# An antibody Fv against a MoaD/ThiS family protein

The target, a MoaD/ThiS family protein from a Paracoccaceae bacterium: MANVYLWSGVRALVDEENPLKIDGGNLEELLDNLIISYPNLKAIIQEGVSFSVDNKLVMSSTVERIKENSEVYIFQKISGG

The starting Fv: VH: QVQLVQSGAEVKKPGSSVKVSCKASGGTSEISTTSWVRQAPGQGLEWMGWISHFDGETNYAQKFQGRVIITADESSNTAYMELNSLKSEDTAVYYCAKVEFYIEKPGYPPEIIGLNIWGQGTMVTVSS VL: DIVLTQTPLSLPVSLGDQASISCRSSQSLLTLYGENYLHWYLQKPGQSPKLLIYKASNRASGVPDRFSGSGSGTDFTLKISRVEAEDLGVYFCSQDKDDDNITFGAGTKLELK

This is the structural model for those sequences.
């Protein structure tokens, strides 16, 4: 399982402490499983969010590989301010 | 502390172009953006566009589409704003401003805050 | 475009007064997760703007607690509990909920009577 960390903006919607333990061999599978476990995150993820996997920013969710105990950070979409 | 230093004031003729530089120093994060905001004399603030330093994606205000080009040279931590086909109405102070994000602690994802770092401004005067 | 309307445009005060500045948005700035993408800046005479309040109610680093922000959705307020000379200048609200078209209010000039 990966360790998934959500930023404070969505923490109230989850009602659990970081990290969330979620299965997935890549980021796409991980996000699918996250939405299955927490359906109220679906619209937020579809609107757009940013990702970090093992301290590396990710440009595409379909390619990034997830290992056992990977640290996955989900945070606000990068903006211009 | 991140600091933004902009290129010096410029005087331009109508129809020409200007390219203003904005150099970041003092240790920037990988997750950052640079916006360009201008202010005509005695007027308010007008956003022109921004660039993501992560993937180079740009967004331009509709008013400036086709006239503004925002670029970055990541090796020098410098962003640029080029404004073409200058008119007298383009006389303004041009600011660069940044949003910076930090992942400093495990378990604490970064949060977006507004434009928290501003350059000193570059006066561009367009006169015939 | 999301239009931000500030009132008043000019606010004469005496030092020590309480001041209140309004920003109204043409569209809701409230996200699906309860954050408001509305920010406040102060531009002192001859200086660049400085971030005061982000996401409606959070003070930026180094901003005195006499500054407070409130509101949600379309109506937002910046309050200064006791105006000091260093607070004089032009206050702008800004929104970045639409990251393709960031906008500012016209500004409110806080000045001495």
């Amino acid at each position: 399982m990966a360790n998934v960390y959500l930023w404070s903006g969505v923490r109230a919607l989850v009602d659990e402490e970081n990290p969330l333990k979620i299965d997935g061999g890549n980021l796409e599978e991980l996000l699918d499983n996250l939405i299955i476990s927490y359906p109220n995150l679906k619209a937020i993820i579809q609107e757009g969010v940013s990702f970090s996997v093992d301290n590396k920013l990710v440009m595409s969710s379909t390619v990034e590989r997830i290992k056992e105990n990977s640290e996955v950070y989900i945070f606000q979409k990068i903006s211009g301010g | 502390q991140v600091q933004l230093v902009q290129s010096g004031a410029e005087v331009k003729k109508p129809g020409s172009s200007v390219k203003v530089s904005c150099k970041a120093s003092g240790g920037t994060s990988e997750i950052s953006t640079t916006s360009w905001v201008r202010q005509a004399p005695g007027q308010g603030l007008e956003w022109m566009g921004w660039i993501s330093h992560f993937d180079g994606e740009t967004n331009y205000a509709q008013k400036f589409q086709g006239r503004v080009i925002i670029t970055a040279d990541e090796s020098s931590n410098t962003a640029y704003m080029e404004l073409n086909s200058l008119k007298s109405e383009d006389t303004a102070v041009y600011y660069c401003a940044k949003v910076e994000f930090y992942i400093e602690k495990p378990g604490y994802p970064p949060e977006i805050i507004g434009l928290n770092i501003w350059g000193q401004g570059t006066m561009v005067t367009v006169s015939s | 475009d999301i239009v931000l309307t500030q009132t008043p445009l000019s606010l004469p005060v005496s030092l020590g007064d309480q001041a209140s500045i309004s920003c109204r948005s043409s569209q809701s700035l409230l996200t699906l997760y309860g954050e408001n993408y509305l920010h406040w800046y102060l531009q002192k005479p001859g200086q660049s703007p400085k971030l005061l309040i982000y996401k409606a109610s959070n003070r930026a680093s180094g901003v005195p607690d006499r500054f407070s922000g409130s509101g949600s959705g379309t109506d937002f307020t910046l309050k200064i509990s006791r105006v000091e000379a260093e607070d004089l200048g032009v206050y702008f609200c800004s929104q970045d909920k639409d990251d393709d078209n960031i906008t500012f209010g016209a500004g409110t000039k806080l000045e001495l009577k």

The site comprised the target's tail (Q76 to G81), a strand surface (Y5, Y73, F75), the W7 to R11 turn, a patch around L57 and M59, and a helix bearing A43 and I44. All structures and binding outcomes here came from computation, not experiment.

Antibody residues are labelled heavy-chain or light-chain and numbered sequentially along each chain; unlabelled residues are the target's. Each step was compared with the template, the best design up to that point.

## The strand surface and its surroundings

Step 1 combined heavy-chain V99->L, at a residue grazing the tail, with heavy-chain P109->L, at one resting on Y5, L6, W7 and Y73. The pair was predicted to be damaging. The leucine replacing proline kept those partners, but heavy-chain E111 lost its hydrogen bond to S8. Proline's rigidity may have helped position the loop.

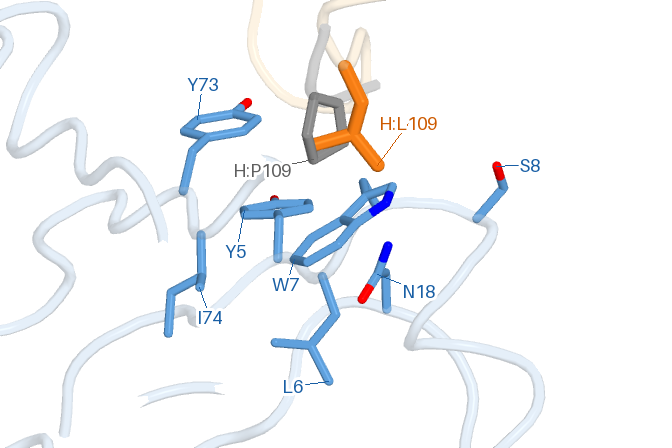
Heavy-chain P109->L near Y5, L6, W7 and Y73, with the old side chain gray, the new one orange and target residues blue. Here and below, any dashes link polar atoms that lie close in one sampled model; the text follows the consensus of the predictions, so the two can differ.

Step 2 made heavy-chain F54->S and I112->T. The phenylalanine had covered L57, V58 and M59, while the isoleucine lay against Q76 and bonded to it through its backbone. Severe damage was predicted. No reliable complex emerged, perhaps because both mutations gave up hydrophobic surface.

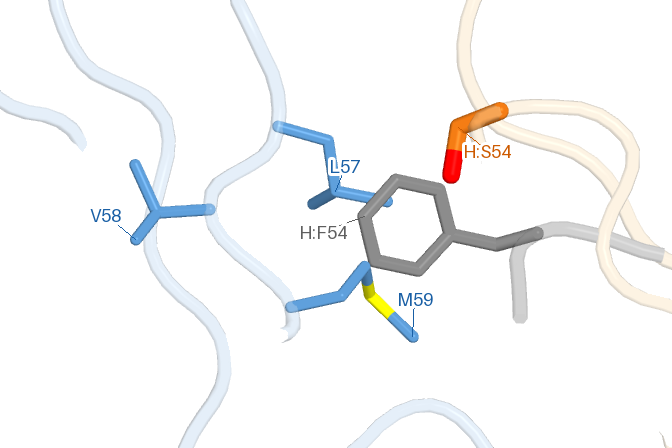
Heavy-chain F54->S beside L57, V58 and M59.

In step 3, heavy-chain S35->A and E111->W replaced residues hydrogen-bonded to the G80 backbone and S8, respectively. This was predicted to be damaging. Tryptophan reached W7, G9 and Q76, but the added surface apparently could not repay the lost bonds.

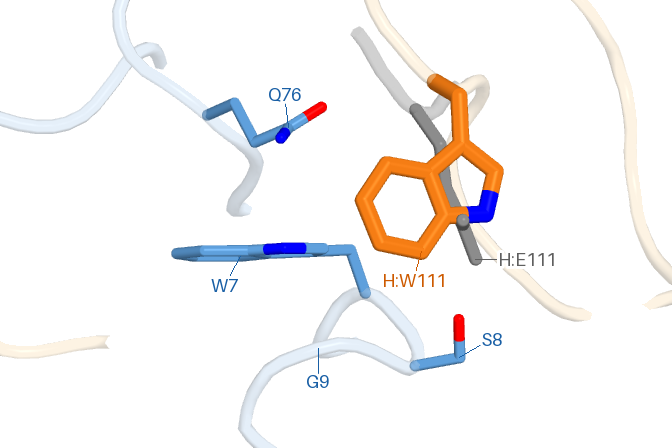
Heavy-chain E111->W among W7, S8, G9 and Q76.

Step 4 paired heavy-chain G107->H, whose glycine backbone bonded to Y73, with light-chain D99->N, whose aspartate formed a salt bridge with K77. The prediction was again a damaging one. Histidine found Y5 and N18, but asparagine only brushed the tail, and heavy-chain T33 and S35 lost their bonds to it, suggesting a shifted fit.

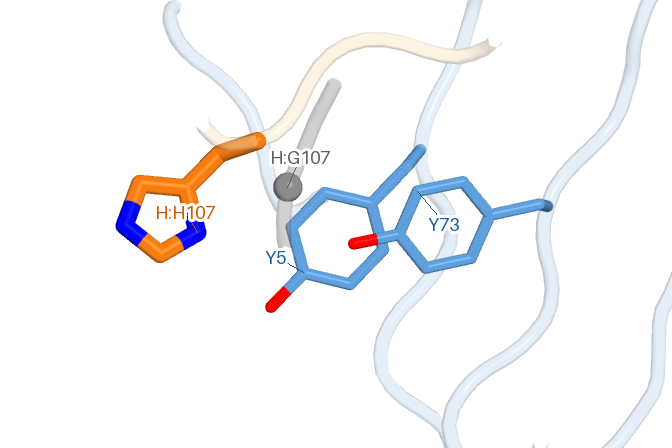
Heavy-chain G107->H near Y5 and Y73.

Step 5 introduced heavy-chain E30->A and light-chain S94->P, at residues that skimmed L57 and G81, respectively. Both together were predicted to be tolerated, with no gain, so the template stayed. Neither new residue held a contact, and the old ones had probably contributed little.

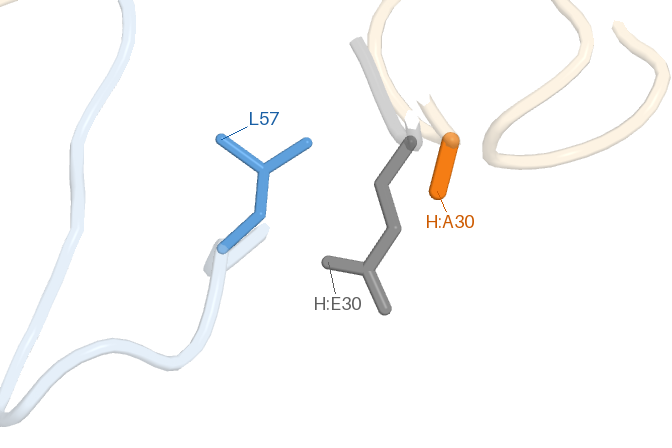
Heavy-chain E30->A near L57.

## The heavy-chain loops around F75 and Q76

Step 6 joined heavy-chain F101->Y, at the edge of I78, to heavy-chain I112->P, against Q76. Predicted to be advantageous, the pair entered the template. Tyrosine grazed I78 and S79, and proline still met Q76, although it could not donate a backbone hydrogen bond. Heavy-chain Y108 gained S8 and heavy-chain P109 gained F75, while heavy-chain G107 released its bond to Y73. A stiffer, reseated loop was plausible, but neither mutation was tested alone.

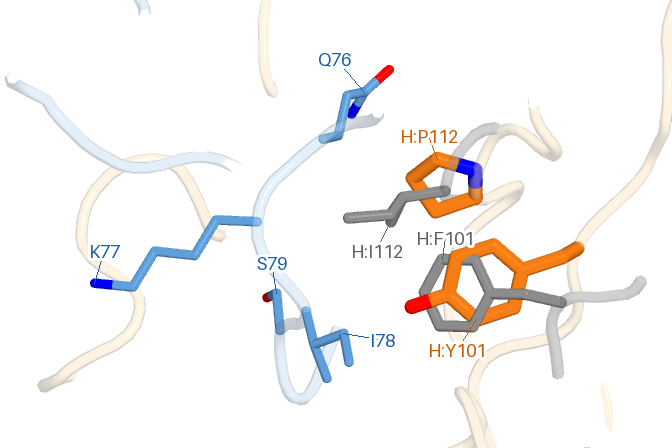
Heavy-chain I112->P and F101->Y beside Q76, K77, I78 and S79.

Step 7 made heavy-chain I31->V and G107->L. The isoleucine had touched L57, F75 and I78, and the glycine now lay loosely by Y5, N18 and Y73. The mutations were predicted to be damaging. Valine retained only L57, and although leucine met Y73, heavy-chain P109 left Y5, L6 and W7. As in step 4, replacing the glycine may have disturbed the loop.

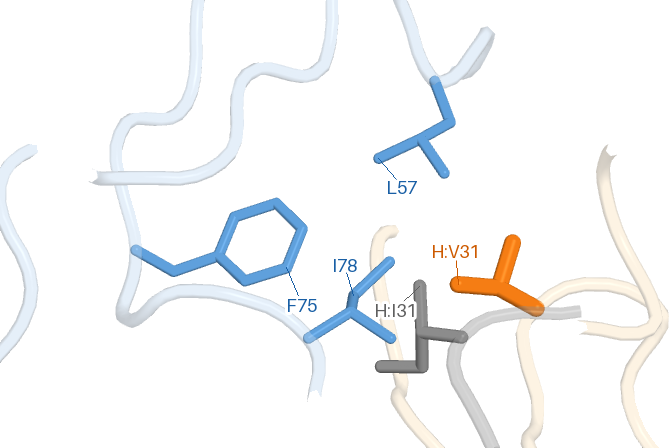
Heavy-chain I31->V near L57, F75 and I78.

In step 8, heavy-chain Y108->E and P112->L altered residues lying against S8 and Q76, respectively. The changes were predicted to be tolerated but were not kept. Glutamate bonded to N18 and leucine preserved the Q76 contact, so neither ring appeared indispensable.

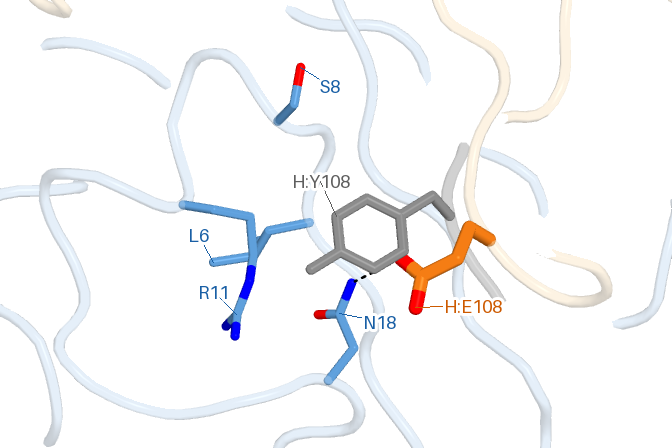
Heavy-chain Y108->E near L6, S8, R11 and N18.

## The tail and its flanking patches

Step 9 combined light-chain Y37->E, at a hydrogen-bond partner of Q76, with light-chain D99->T, at the salt-bridge partner of K77. This was predicted to be advantageous and became the template. Glutamate maintained the bond to Q76, whose amide suits a carboxylate, and threonine settled against S79. The salt bridge was evidently dispensable, though either mutation could have supplied the gain.

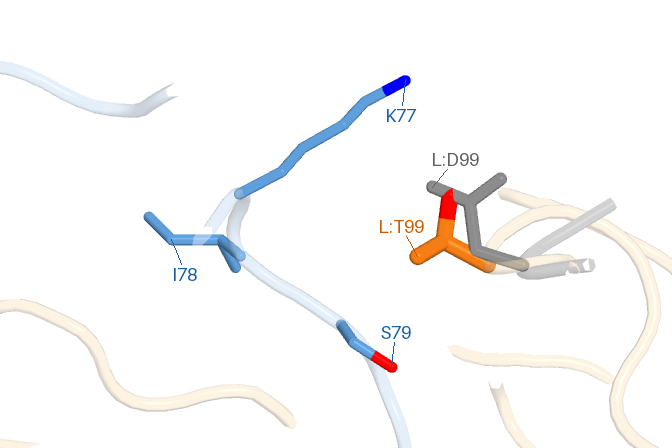
Light-chain D99->T beside K77, I78 and S79.

Step 10 tried heavy-chain S52->L and I103->M, where neither original residue had a lasting target contact. They were predicted to be tolerated, and the template stood. Leucine reached M59 and I78, a reasonable hydrophobic match that brought no net benefit, while methionine found no partner.

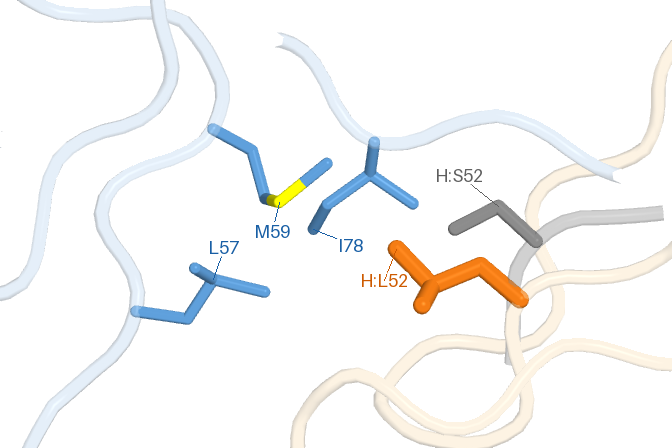
Heavy-chain S52->L near L57, M59 and I78.

Step 11 made heavy-chain P112->E, next to Q76, and light-chain Y33->P, removing a ring that spanned W7, G9, V10 and I44. The combination was predicted to be highly damaging. Glutamate bonded to the S79 backbone and the new proline met L13, in an altered pose. Losing aromatic cover over a largely nonpolar patch was a likely cause, although the added charge may have contributed.

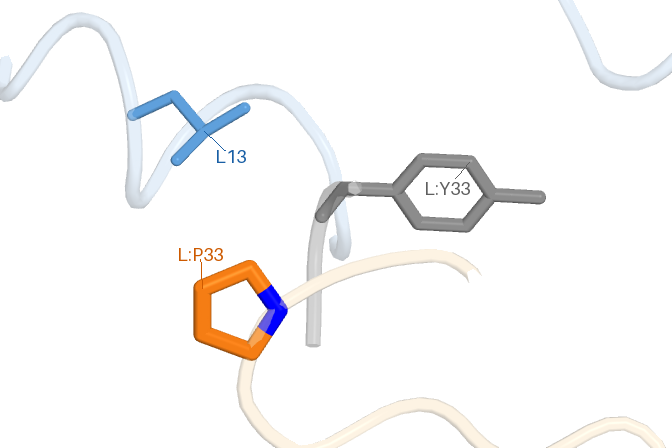
Light-chain Y33->P near L13, with the old binder laid onto the new pose.

Step 12 coupled heavy-chain S52->L with light-chain K97->Y, both at positions lacking stable contacts. The pair was predicted to be tolerated and was set aside. Leucine again met M59 and I78, while tyrosine only grazed E47, probably too lightly to matter.

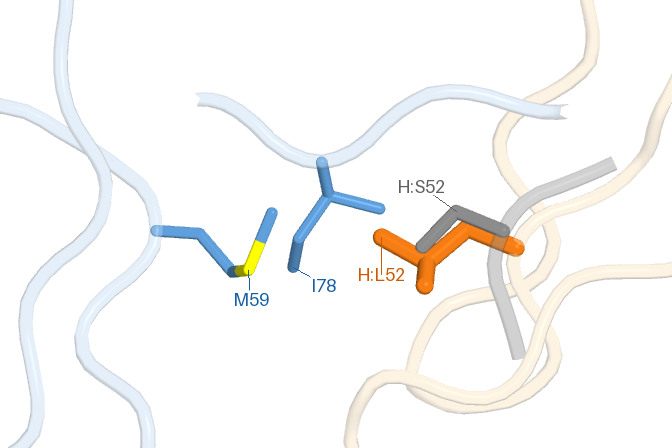
Heavy-chain S52->L beside M59 and I78.

In step 13, heavy-chain S52->L accompanied light-chain D100->N, another residue without a regular partner. The predicted effect was neutral, leaving the template unchanged. Leucine made its usual contacts and asparagine none. At R11, a salt bridge from heavy-chain E104 replaced a hydrogen bond from heavy-chain Y108, possibly an even trade.

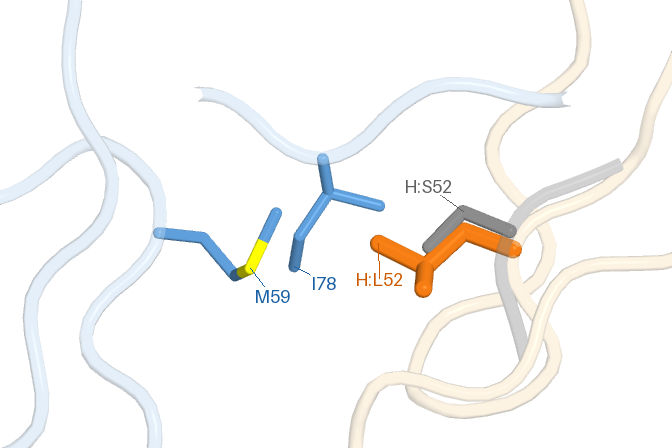
Heavy-chain S52->L with M59 and I78.

## The W7 turn and the terminal glycines

Step 14 made heavy-chain S35->Y, at the serine bonded to G80, and light-chain Y33->H, at the ring covering W7, G9, V10 and I44. These were predicted to be severely damaging. The complex could not be modelled with confidence. Tyrosine may have crowded the tail, and the smaller, more polar histidine may have suited the nonpolar patch poorly.

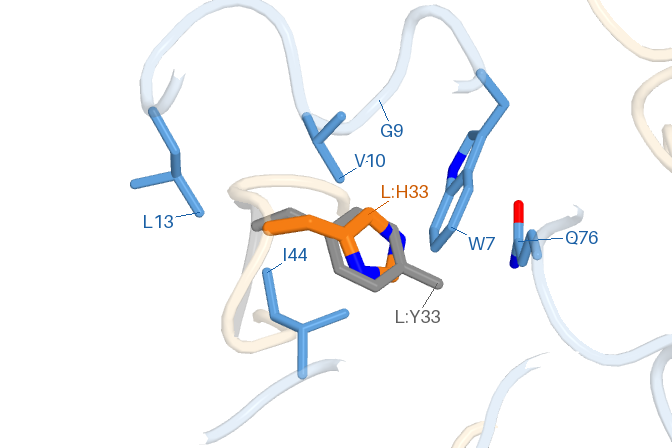
Light-chain Y33->H near W7, G9, V10 and I44.

Step 15 introduced heavy-chain E111->Q and light-chain I102->A. The glutamate had touched W7 and bonded to the side chain and backbone of S8, and the isoleucine had lain against G80 and G81. Predicted to be tolerated, the pair was not carried forward. Alanine only skimmed G81, while glutamine retained W7 and a bond to S8, suggesting that hydrogen bonding mattered more than charge.

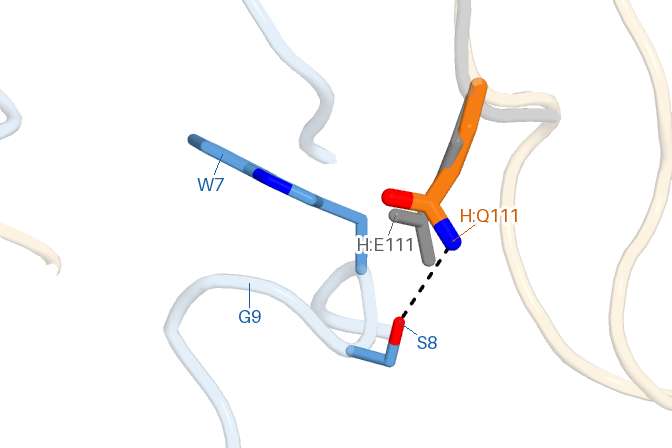
Heavy-chain E111->Q beside W7, S8 and G9.

Step 16 combined heavy-chain S52->L, at the still unengaged serine, with light-chain I102->P, beside G80 and G81. The result was predicted to be advantageous, and both joined the template. Leucine met M59 and I78, proline kept G81, and heavy-chain W47 in the framework gained both glycines, whose bare backbone can lie close to a flat ring. Because the leucine had brought no gain with other partners, the proline or the combination was probably responsible.

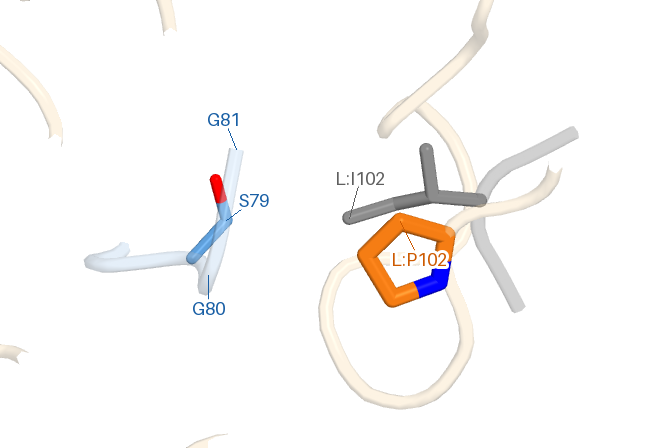
Light-chain I102->P beside S79, G80 and G81.

Step 17 made heavy-chain I31->V, against F75 and I78, and heavy-chain V99->T, lightly touching S79 to G81. The pair was predicted to be damaging. The new valine kept its partners and added L57, but threonine grazed only S79, and heavy-chain W47 lost both glycines. The tail may have become less well seated.

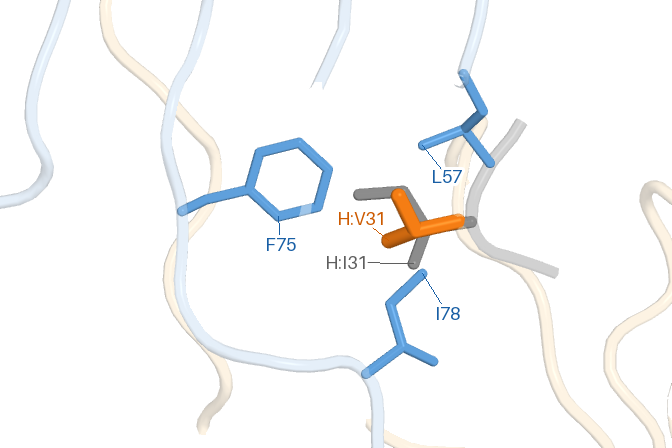
Heavy-chain I31->V near L57, F75 and I78.

Step 18 made heavy-chain Y108->K and E111->F. The tyrosine had bonded to R11 and E17 and touched N18, while the glutamate held W7 and S8. Damage was predicted here too. Lysine merely brushed Y73 and phenylalanine had no lasting contact. As in step 3, an aromatic residue seemed a poor substitute for a polar partner of S8.

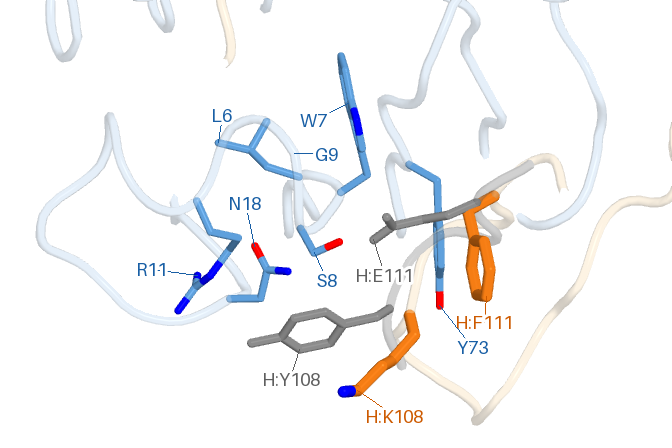
Heavy-chain Y108->K and E111->F near W7, S8, R11, N18 and Y73.

## What the target wants from a binder

The best design came from step 16 and was predicted to bind far better than the start, with a confidently modelled interface. It carried heavy-chain S52->L, F101->Y and I112->P, and light-chain Y37->E, D99->T and I102->P.

Its sequence: VH: QVQLVQSGAEVKKPGSSVKVSCKASGGTSEISTTSWVRQAPGQGLEWMGWILHFDGETNYAQKFQGRVIITADESSNTAYMELNSLKSEDTAVYYCAKVEYYIEKPGYPPEPIGLNIWGQGTMVTVSS VL: DIVLTQTPLSLPVSLGDQASISCRSSQSLLTLYGENELHWYLQKPGQSPKLLIYKASNRASGVPDRFSGSGSGTDFTLKISRVEAEDLGVYFCSQDKDTDNPTFGAGTKLELK

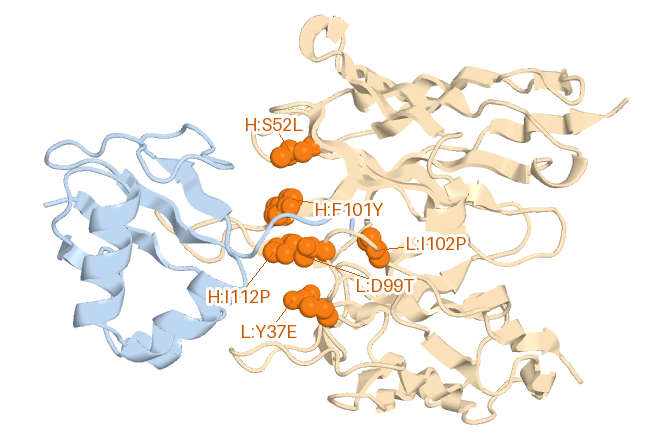
The whole final complex, with the target pale blue, the binder pale orange and side chains that differ from the start as orange spheres.

The predictions favored a closely fitted tail. Small, polar heavy-chain S35 bonded to G80, heavy-chain W47 and W50 supplied aromatic walls, and light-chain P102 met G81. Light-chain E37 and K55 bonded to Q76, and light-chain D96 to S79, while K77 needed no salt bridge.

Around the tail, they favored nonpolar cover: light-chain Y33 over W7, V10 and I44, heavy-chain F54 over L57 and M59, heavy-chain I31 against F75 and I78, and heavy-chain P109 on the strands. S8 was best served by glutamate or glutamine at heavy-chain 111.

Since mutations came in pairs, the cautions remain inferences. The predictions argued against replacing light-chain Y33 or heavy-chain S35, V99 and G107, shortening heavy-chain I31, and placing aromatics at heavy-chain 111 or polar residues at heavy-chain 112. Extra contacts alone did not ensure better predicted binding.